Engineer: The target is a KTSC domain-containing protein from a marine sediment metagenome: MTIKEFEIQYALGSLSEYTKDQLAYDSDTSKGILIILSTDKNYSIRYRVAGNFNTPKEVLTKLSVDKDWYVKWRAIRHMSGDLNK

The starting antibody Fv, numbered sequentially along each chain, is: VH: DVQLQESGPSLVKPSQTLSLTCSVTGDSIRFNFWSWIRKFPGNRLEYMGYVHHDDDIYYNPSLKSRISITRDTSKNQYYLDLNSVTTEDTATYYCANQSKEYWGQGTLVTVSA VL: DIVLTQSPATLSVTPGNSVSLSCRASQSVLNFLHWYQQKSHESPRLLIKAGSTRESGIPSRFSGSGSGTDFTLSINSVETEDFGMYFCQQVYYLPWTFGGGTKLEIK

Predicted complex (target, then binder):
């Protein structure tokens, strides 16, 4: 899915939670898509973004102060190099 | 309303495999992480591991050669297999989702000859 | 593994009095510490998450404080339904670990 296709579908609200989860998980997902998903209302999607190795450092920094403890934990562990621990 | 319910045998013999099922209603196990936690006699709690996705599974190193956590998303169930049990594995076993803070009621499994 | 030391092991209190429960971590867990209540024959119930955030539906008499290695659960004006076991859990380093518990009992 191109960033342009994603932006349109996301703005329309036509992406399922399953599709957003898969995009947030996939190591090939573009940085642009990950940036948008990092602000999703569903904390589970933001958790996935926090764990994705392609997520920009600035986005990880923002997620490290997320309101959800689970997202915050994942981002801090990623930034510290302990994601697999 | 999310509900988690443990099921499986209450008595397992030493050296056998302890197998438990967590049935989840009200949420999909495709998302978030889903855990097994056990409480020993004497009130000691141990985090056993989680499954979040097929490639995002964690096992407590104290159990790593004996534990398997798997899921069946079509049944909305996830499973614990603990191999080669001893009497020291006697405990109440909980399934849990700690991101939403839901717990099953727990099931006591006794390992005895 | 991170060791959580809870003290005291047992607290005897008359309803209406206030108490504080201690949880000390063997190394910093930042604010990634949860407090659970567990009554006999029940599942653990989350009271406080991330050191100080009270879970929805938990009475305001419960409060959490601390960060790093030293954490406190305070119960102002203990009620009869509050008696039971209290556990802390750190959720920073895997494996996540629990404290040994404090039993809150009627004096």
């Amino acid at each position: 899915m191109t960033i342009k296709e994603f932006e349109i579908q996301y703005a329309l609200g036509s992406l399922s939670e399953y599709t957003k989860d898969q995009l947030a998980y996939d190591s090939d997902t573009s940085k642009g898509i990950l940036i948008i998903l990092s602000t999703d209302k569903n904390y589970s999607i933001r958790y996935r973004v926090a764990g994705n190795f392609n997520t920009p450092k600035e986005v990880l920094t923002k997620l490290s102060v997320d309101k959800d403890w689970y997202v915050k934990w994942r981002a801090i562990r990623h930034m510290s190099g302990d994601l697999n621990k | 309303d999310v509900q988690l319910q443990e099921s499986g045998p209450s008595l397992v013999k030493p050296s056998q495999t302890l197998s438990l099922t967590c049935s989840v209603t009200g949420d999909s196990i495709r998302f978030n992480f889903w855990s097994w936690i056990r409480k020993f006699p004497g009130n000691r709690l141990e985090y056993m591991g989680y499954v979040h996705h097929d490639d995002d599974i964690y096992y407590n190193p104290s159990l790593k050669s004996r534990i398997s956590i798997t899921r069946d998303t079509s049944k909305n169930q996830y499973y614990l297999d603990l191999n080669s049990v001893t009497t020291e594995d006697t405990a109440t076993y909980y399934c849990a989702n700690q991101s939403k803070e839901y717990w099953g009621q727990g099931t006591l499994v006794t390992v005895s000859a | 593994d991170i060791v959580l030391t809870q003290s005291p092991a047992t607290l005897s209190v008359t309803p209406g009095n206030s108490v504080s429960l201690s949880c000390r971590a063997s190394q910093s867990v930042l604010n990634f510490l949860h407090w659970y209540q567990q009554k006999s024959h029940e599942s653990p119930r989350l009271l406080i998450k991330a050191g100080s955030t009270r879970e929805s539906g938990i009475p305001s008499r419960f409060s959490g404080s601390g960060s790093g290695t030293d954490f406190t659960l305070s119960i102002n004006s203990v009620e009869t339904e509050d008696f039971g076991m209290y556990f802390c859990q750190q959720v920073y380093y895997l494996p996540w670990t629990f404290g040994g518990g404090t039993k809150l009992e009627i004096k």

Analyst: All structures and outcomes here are computed, with no laboratory measurement behind them.

Engineer: What happens on changing heavy asparagine 32 to lysine, in CDR-H1?

Analyst: Predicted binding is about the same, so the starting design stays. Asn32 hydrogen-bonds to the target's Tyr43 and Ser44, whereas lysine only rests against Tyr43. New hydrogen bonds from heavy Phe31 to target Ser44 and from heavy Gln98 to target Tyr70 may compensate.

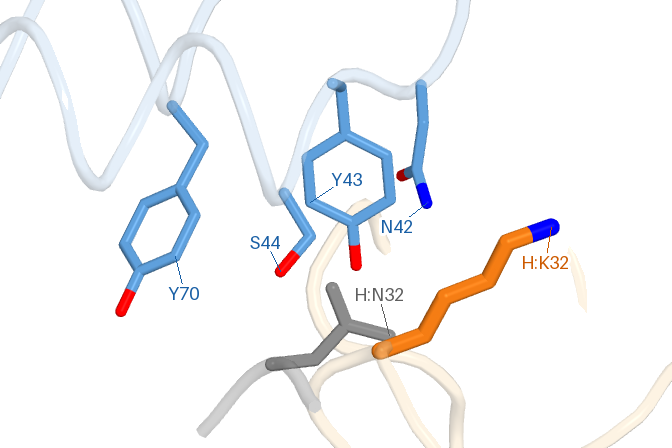
Heavy asparagine 32 to lysine near target Tyr43, Ser44 and Tyr70, with the old side chain gray, the new one orange and target residues blue. The close-ups each come from a single predicted structure, whose polar contacts are dashed; the text follows the consensus of the predictions, so the two can differ.

Engineer: How about heavy arginine 30 to lysine, phenylalanine 31 to tyrosine and serine 99 to glycine together?

Analyst: No real change is expected, and none is kept. Positions 30 and 31 give up their packing against the target's Glu17, Tyr18 and Asp21. In CDR-H3, glycine trades serine's hydrogen bond to target Tyr43 for a backbone bond to Tyr70. Heavy Asp55 also gains a salt bridge with target Arg48, so losses and gains may cancel.

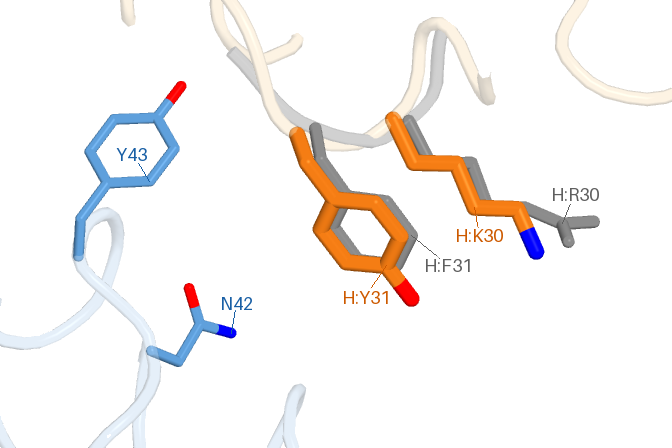
Heavy arginine 30 to lysine and phenylalanine 31 to tyrosine near target Asn42 and Tyr43, with the old binder laid onto the new pose.

Engineer: Suppose we combine heavy arginine 30 to glutamine with light histidine 34 to glycine and tyrosine 92 to tryptophan.

Analyst: That variant is expected to be a much weaker binder and is dropped. It has no reliable modelled placement on the target. Originally, heavy Arg30 touches target Tyr18, light His34 meets Trp69, and light Tyr92 lies against Ile76 and Arg77. Glycine could leave a gap and tryptophan could crowd its neighbours, but their effects cannot be separated.

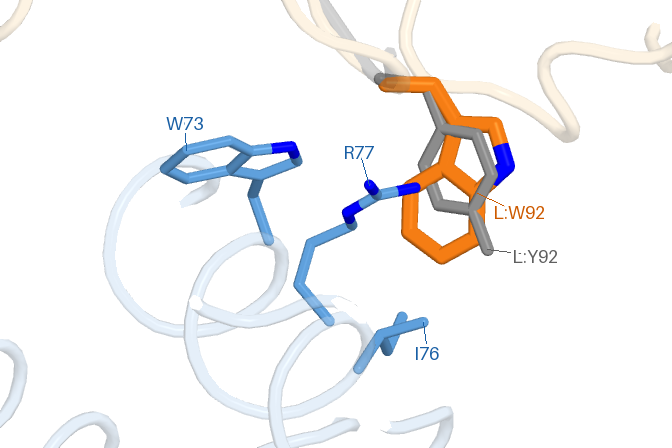
Light tyrosine 92 to tryptophan near target Trp73, Ile76 and Arg77, with the variant laid onto the earlier design's pose.

Engineer: And heavy arginine 30 to valine, with light valine 91 to isoleucine and tyrosine 93 to glutamine?

Analyst: These are expected to hurt badly, so we keep the starting design. In its CDR-L3, Val91 sits against the target's Trp69 and bonds through its backbone to Trp73, while Tyr93 leans on Arg77. Extra bulk or a missing ring might disturb that fit, but the variant's position is too uncertain to blame any one substitution.

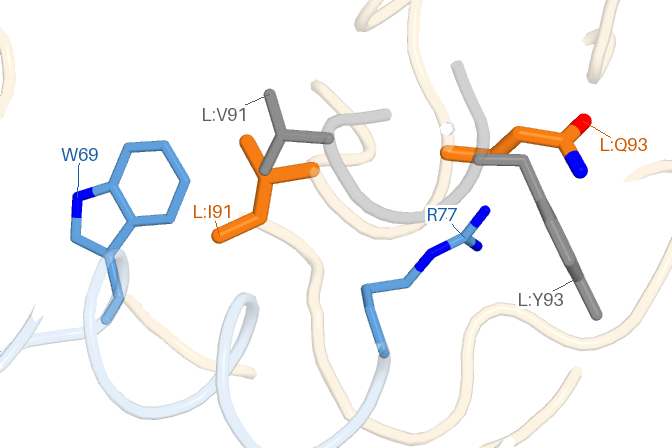
Light valine 91 to isoleucine and tyrosine 93 to glutamine, with target Trp69 and Arg77.

Engineer: What does light leucine 94 to tyrosine do?

Analyst: It leaves predicted binding essentially unchanged and is not adopted. Leucine touches the target's Trp73 and Lys85; tyrosine keeps only Trp73, while neighbouring light Tyr92 gains contacts with Trp73 and Arg77. Either side chain seems able to cover the tryptophan.

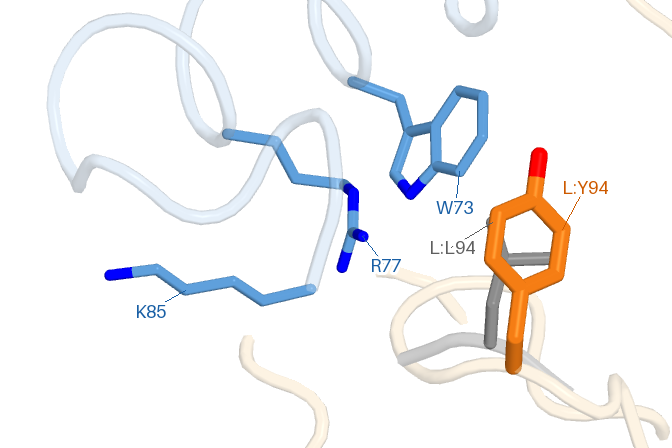
Light leucine 94 to tyrosine, with target Trp73, Arg77 and Lys85.

Engineer: What about light tyrosine 92 to aspartate?

Analyst: A far weaker binder is expected, and we discard it. Tyrosine spreads over the target's Ile76 and Arg77, with a backbone hydrogen bond to Trp73. With aspartate, no convincing complex emerges. Although an acid might pair with arginine, this spot probably needs a broad, largely nonpolar surface.

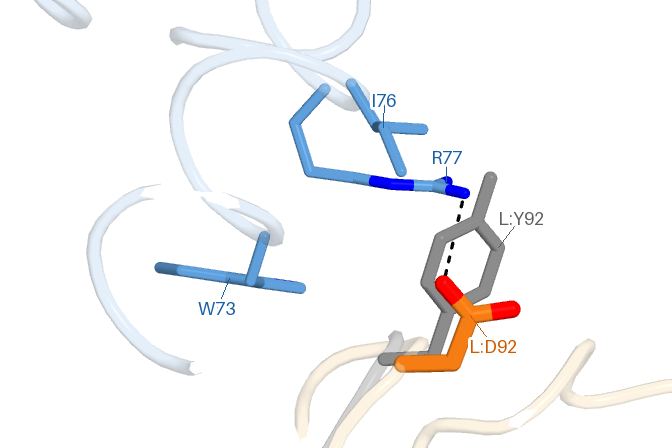
Light tyrosine 92 to aspartate, with target Trp73, Ile76 and Arg77.

Engineer: Take heavy aspartate 55 to glutamate, plus light phenylalanine 32 to glutamine and tyrosine 92 to tryptophan.

Analyst: The combination is expected to hurt severely and is set aside. In the starting design, heavy Asp55 hydrogen-bonds to target Tyr25, and light Phe32 nestles among Lys72, Trp73 and Ile76. Replacing both light-chain rings may disrupt packing along that helix, though without a dependable structure the cause stays open.

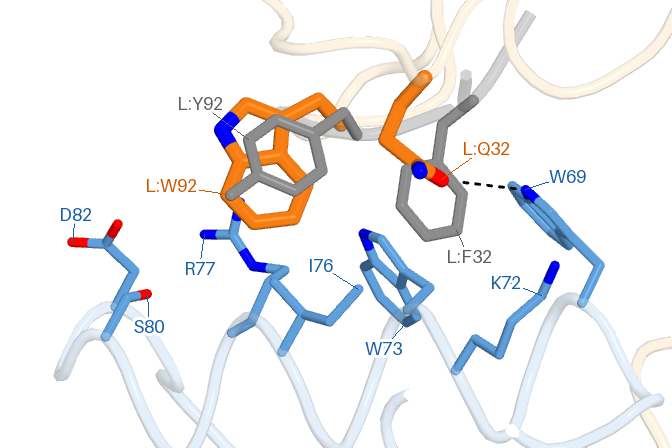
Light phenylalanine 32 to glutamine and tyrosine 92 to tryptophan, with target residues including Lys72, Trp73, Ile76 and Arg77.

Engineer: How does light tyrosine 93 to leucine fare?

Analyst: Here it is expected to give a much weaker binder, so it is not kept. Tyrosine lies against the target's Arg77, and the leucine variant cannot be placed with confidence. This design may depend on that contact, although it hardly explains so large an effect.

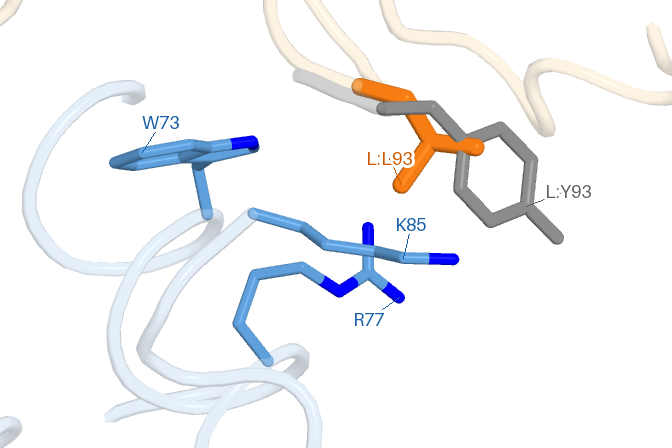
Light tyrosine 93 to leucine, with target Trp73, Arg77 and Lys85.

Engineer: And light asparagine 31 to aspartate, in CDR-L1?

Analyst: This is expected to help, and the variant becomes the best design so far. Asparagine only grazes the target's Lys72, while aspartate forms a salt bridge with it. Adding a complementary charge with almost no change in shape plausibly outweighs the contacts the heavy chain loses with target Ser44 and Tyr25.

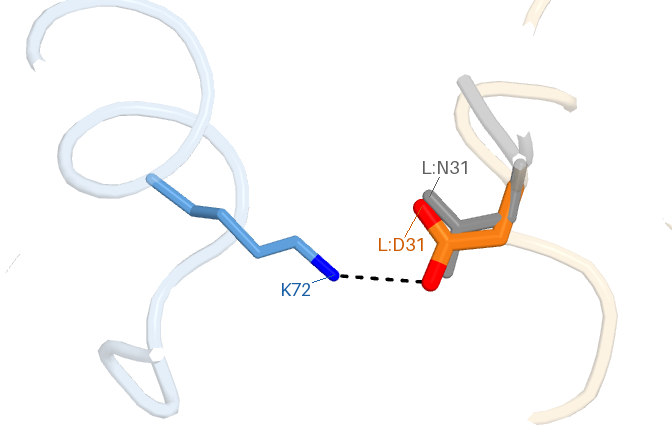
Light asparagine 31 to aspartate, with target Lys72.

Engineer: On that design, what about heavy phenylalanine 33 to aspartate, histidine 53 to lysine and aspartate 54 to glycine?

Analyst: The variant is expected to be a stronger binder, and all three carry forward. Phe33 rests on the target's Tyr70; aspartate hydrogen-bonds to it instead and forms a salt bridge with Arg48. In CDR-H2, His53 hydrogen-bonds to target Asp21 and Arg48, whereas lysine pairs its charge with Asp21, bonds to Gln22 and lies along Tyr25. Position 54 makes little contact either way. Better charge matching is a likely reason, but no substitution can take the credit alone.

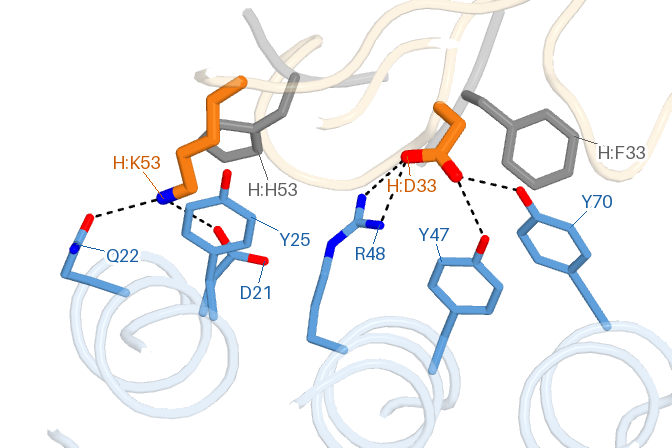
Heavy phenylalanine 33 to aspartate and histidine 53 to lysine, with target Asp21, Gln22, Tyr25, Arg48 and Tyr70.

Engineer: What comes of heavy asparagine 32 to arginine?

Analyst: Binding is predicted to hold steady, so asparagine stays. Both residues hydrogen-bond to the target's Tyr43, and heavy Glu101 adds another bond to it in the variant. Like lysine earlier, arginine finds no acidic partner here, which may be why its charge adds nothing.

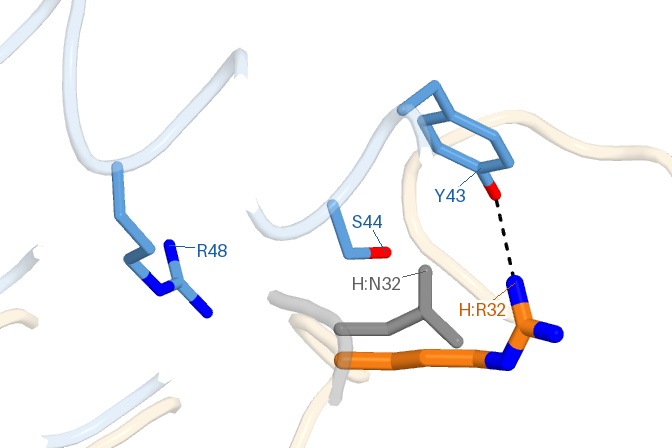
Heavy asparagine 32 to arginine, with target Tyr43, Ser44 and Arg48.

Engineer: What if light phenylalanine 32 to glutamine is made by itself?

Analyst: It is expected to hurt greatly, and phenylalanine is retained. In the best design so far, the ring fits among the target's Trp69, Lys72, Trp73 and Ile76. Glutamine yields no trustworthy binding arrangement, presumably because a flexible polar side chain fills that hydrophobic space poorly. It could also account for the earlier combination containing it.

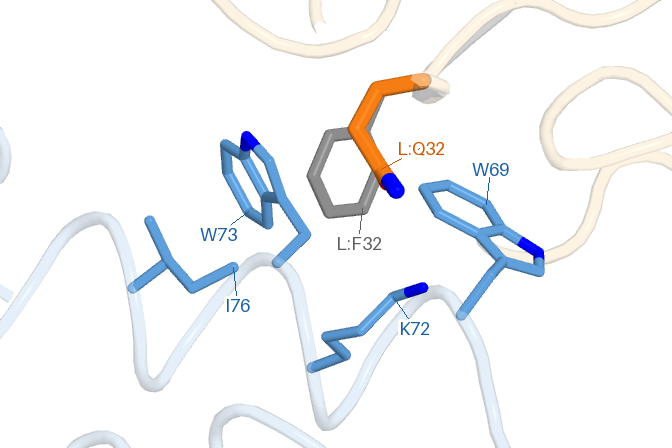
Light phenylalanine 32 to glutamine among target Trp69, Lys72, Trp73 and Ile76, with the variant laid onto the earlier design's pose.

Engineer: How about heavy serine 99 to lysine?

Analyst: A stronger binder is expected, making this the best design so far. By this stage, serine scarcely reaches the target's Tyr43, Trp69 and Tyr70. Lysine runs its hydrocarbon stem along those rings and ends in a salt bridge with Asp68, so both length and charge appear useful. Heavy Tyr58 and light Leu94 also pick up contact with target Asn84.

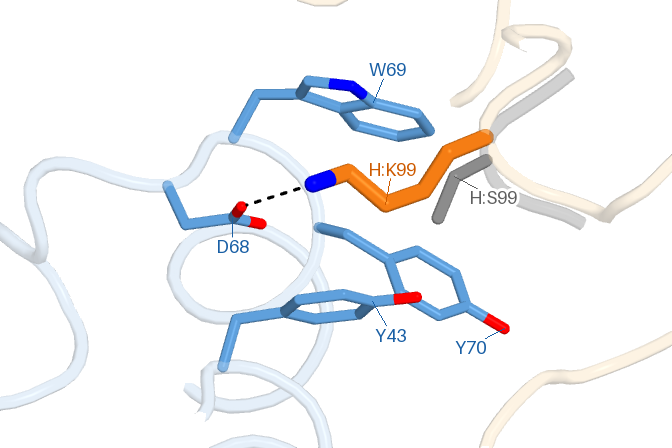
Heavy serine 99 to lysine, with target Tyr43, Asp68, Trp69 and Tyr70.

Engineer: With that in place, what does light tyrosine 93 to leucine do?

Analyst: This time little difference is expected, and tyrosine stays. Leucine touches the target's Lys85 instead of Arg77, and light Tyr92 loses contact with Ile76. The salt bridges added since the earlier attempt may steady the complex enough to tolerate this. A substitution's effect can depend on the rest of the design.

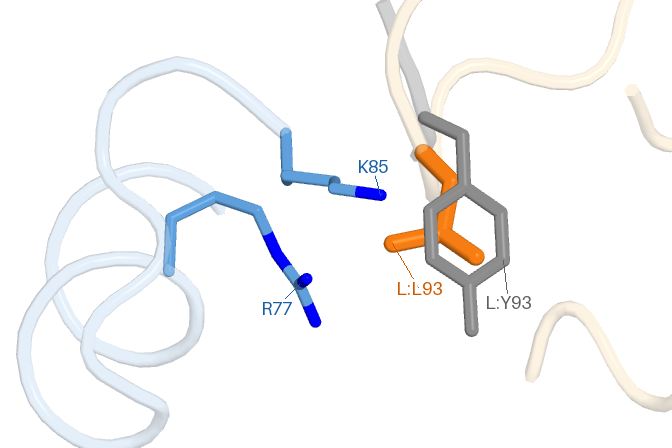
Light tyrosine 93 to leucine, with target Arg77 and Lys85.

Engineer: And light tyrosine 92 to valine?

Analyst: Valine is expected to make a weaker binder and is left out. The backbone hydrogen bond to the target's Trp73 survives, but packing against Ile76 and Arg77 disappears, and light Tyr93 also loses Arg77. Being hydrophobic seems insufficient when the side chain is this short.

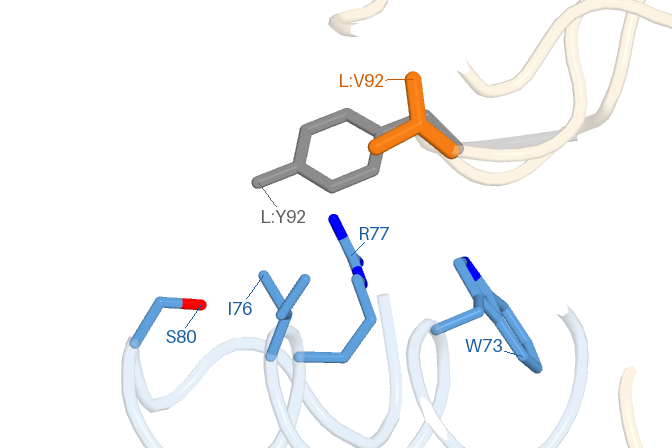
Light tyrosine 92 to valine, with target Trp73, Ile76, Arg77 and Ser80.

Engineer: What about light tyrosine 92 to phenylalanine?

Analyst: The two are predicted to bind about equally, so tyrosine remains. Phenylalanine preserves both the backbone bond to the target's Trp73 and the packing against Ile76 and Arg77. Alongside aspartate and valine, this suggests that the ring matters and its hydroxyl is dispensable.

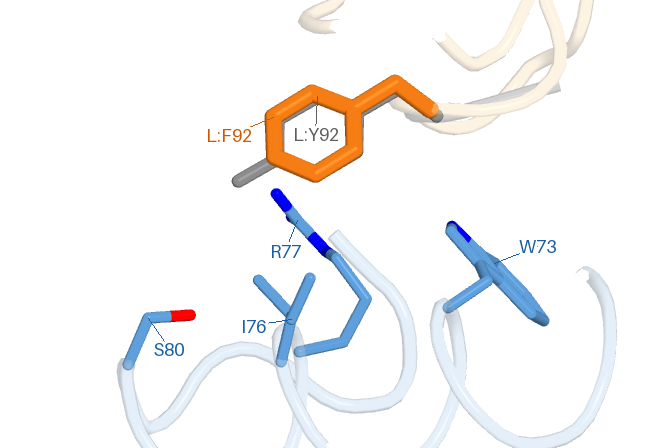
Light tyrosine 92 to phenylalanine, with target Trp73, Ile76, Arg77 and Ser80.

Engineer: Which design comes out best overall?

Analyst: The one with light Asp31 and heavy Asp33, Lys53, Gly54 and Lys99. It has a confidently modelled interface and is expected to be a much stronger binder than the starting design.

Its sequence is: VH: DVQLQESGPSLVKPSQTLSLTCSVTGDSIRFNDWSWIRKFPGNRLEYMGYVHKGDDIYYNPSLKSRISITRDTSKNQYYLDLNSVTTEDTATYYCANQKKEYWGQGTLVTVSA VL: DIVLTQSPATLSVTPGNSVSLSCRASQSVLDFLHWYQQKSHESPRLLIKAGSTRESGIPSRFSGSGSGTDFTLSINSVETEDFGMYFCQQVYYLPWTFGGGTKLEIK

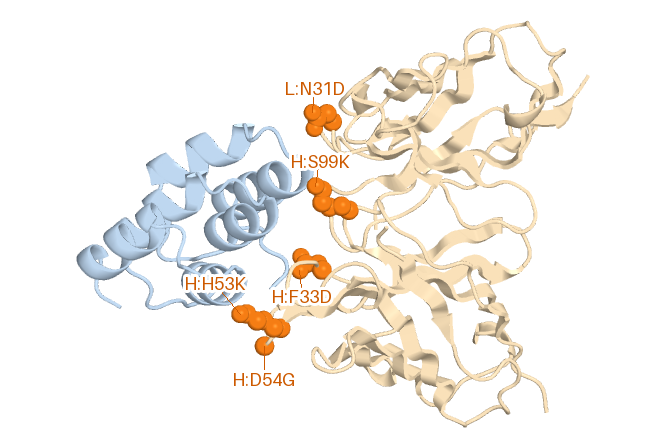
The whole final complex, with the target pale blue, the binder pale orange and side chains that differ from the start as orange spheres.

Engineer: So what does this target want from a binder?

Analyst: The predictions favor hydrophobic packing along the target helix bearing Trp69, Trp73 and Ile76, with matched charges nearby. Light Phe32 and a tyrosine or phenylalanine at light 92 are the best-supported anchors. Light Val91 and Trp96 also cover the tryptophans, though neither is varied alone.

For charges, they favor aspartate at light 31 facing target Lys72, and lysine at heavy 99 reaching Asp68. Heavy Asp33 opposite target Arg48 and heavy Lys53 opposite Asp21 are supported only as a group with heavy Gly54. Heavy 32 and light 94 tolerate the replacements tried, while light 93 accepts leucine only in the improved design.

The predictions argue against glutamine at light 32 and short or acidic side chains at light 92, and show no gain from a positive charge at heavy 32, where it lacks a partner.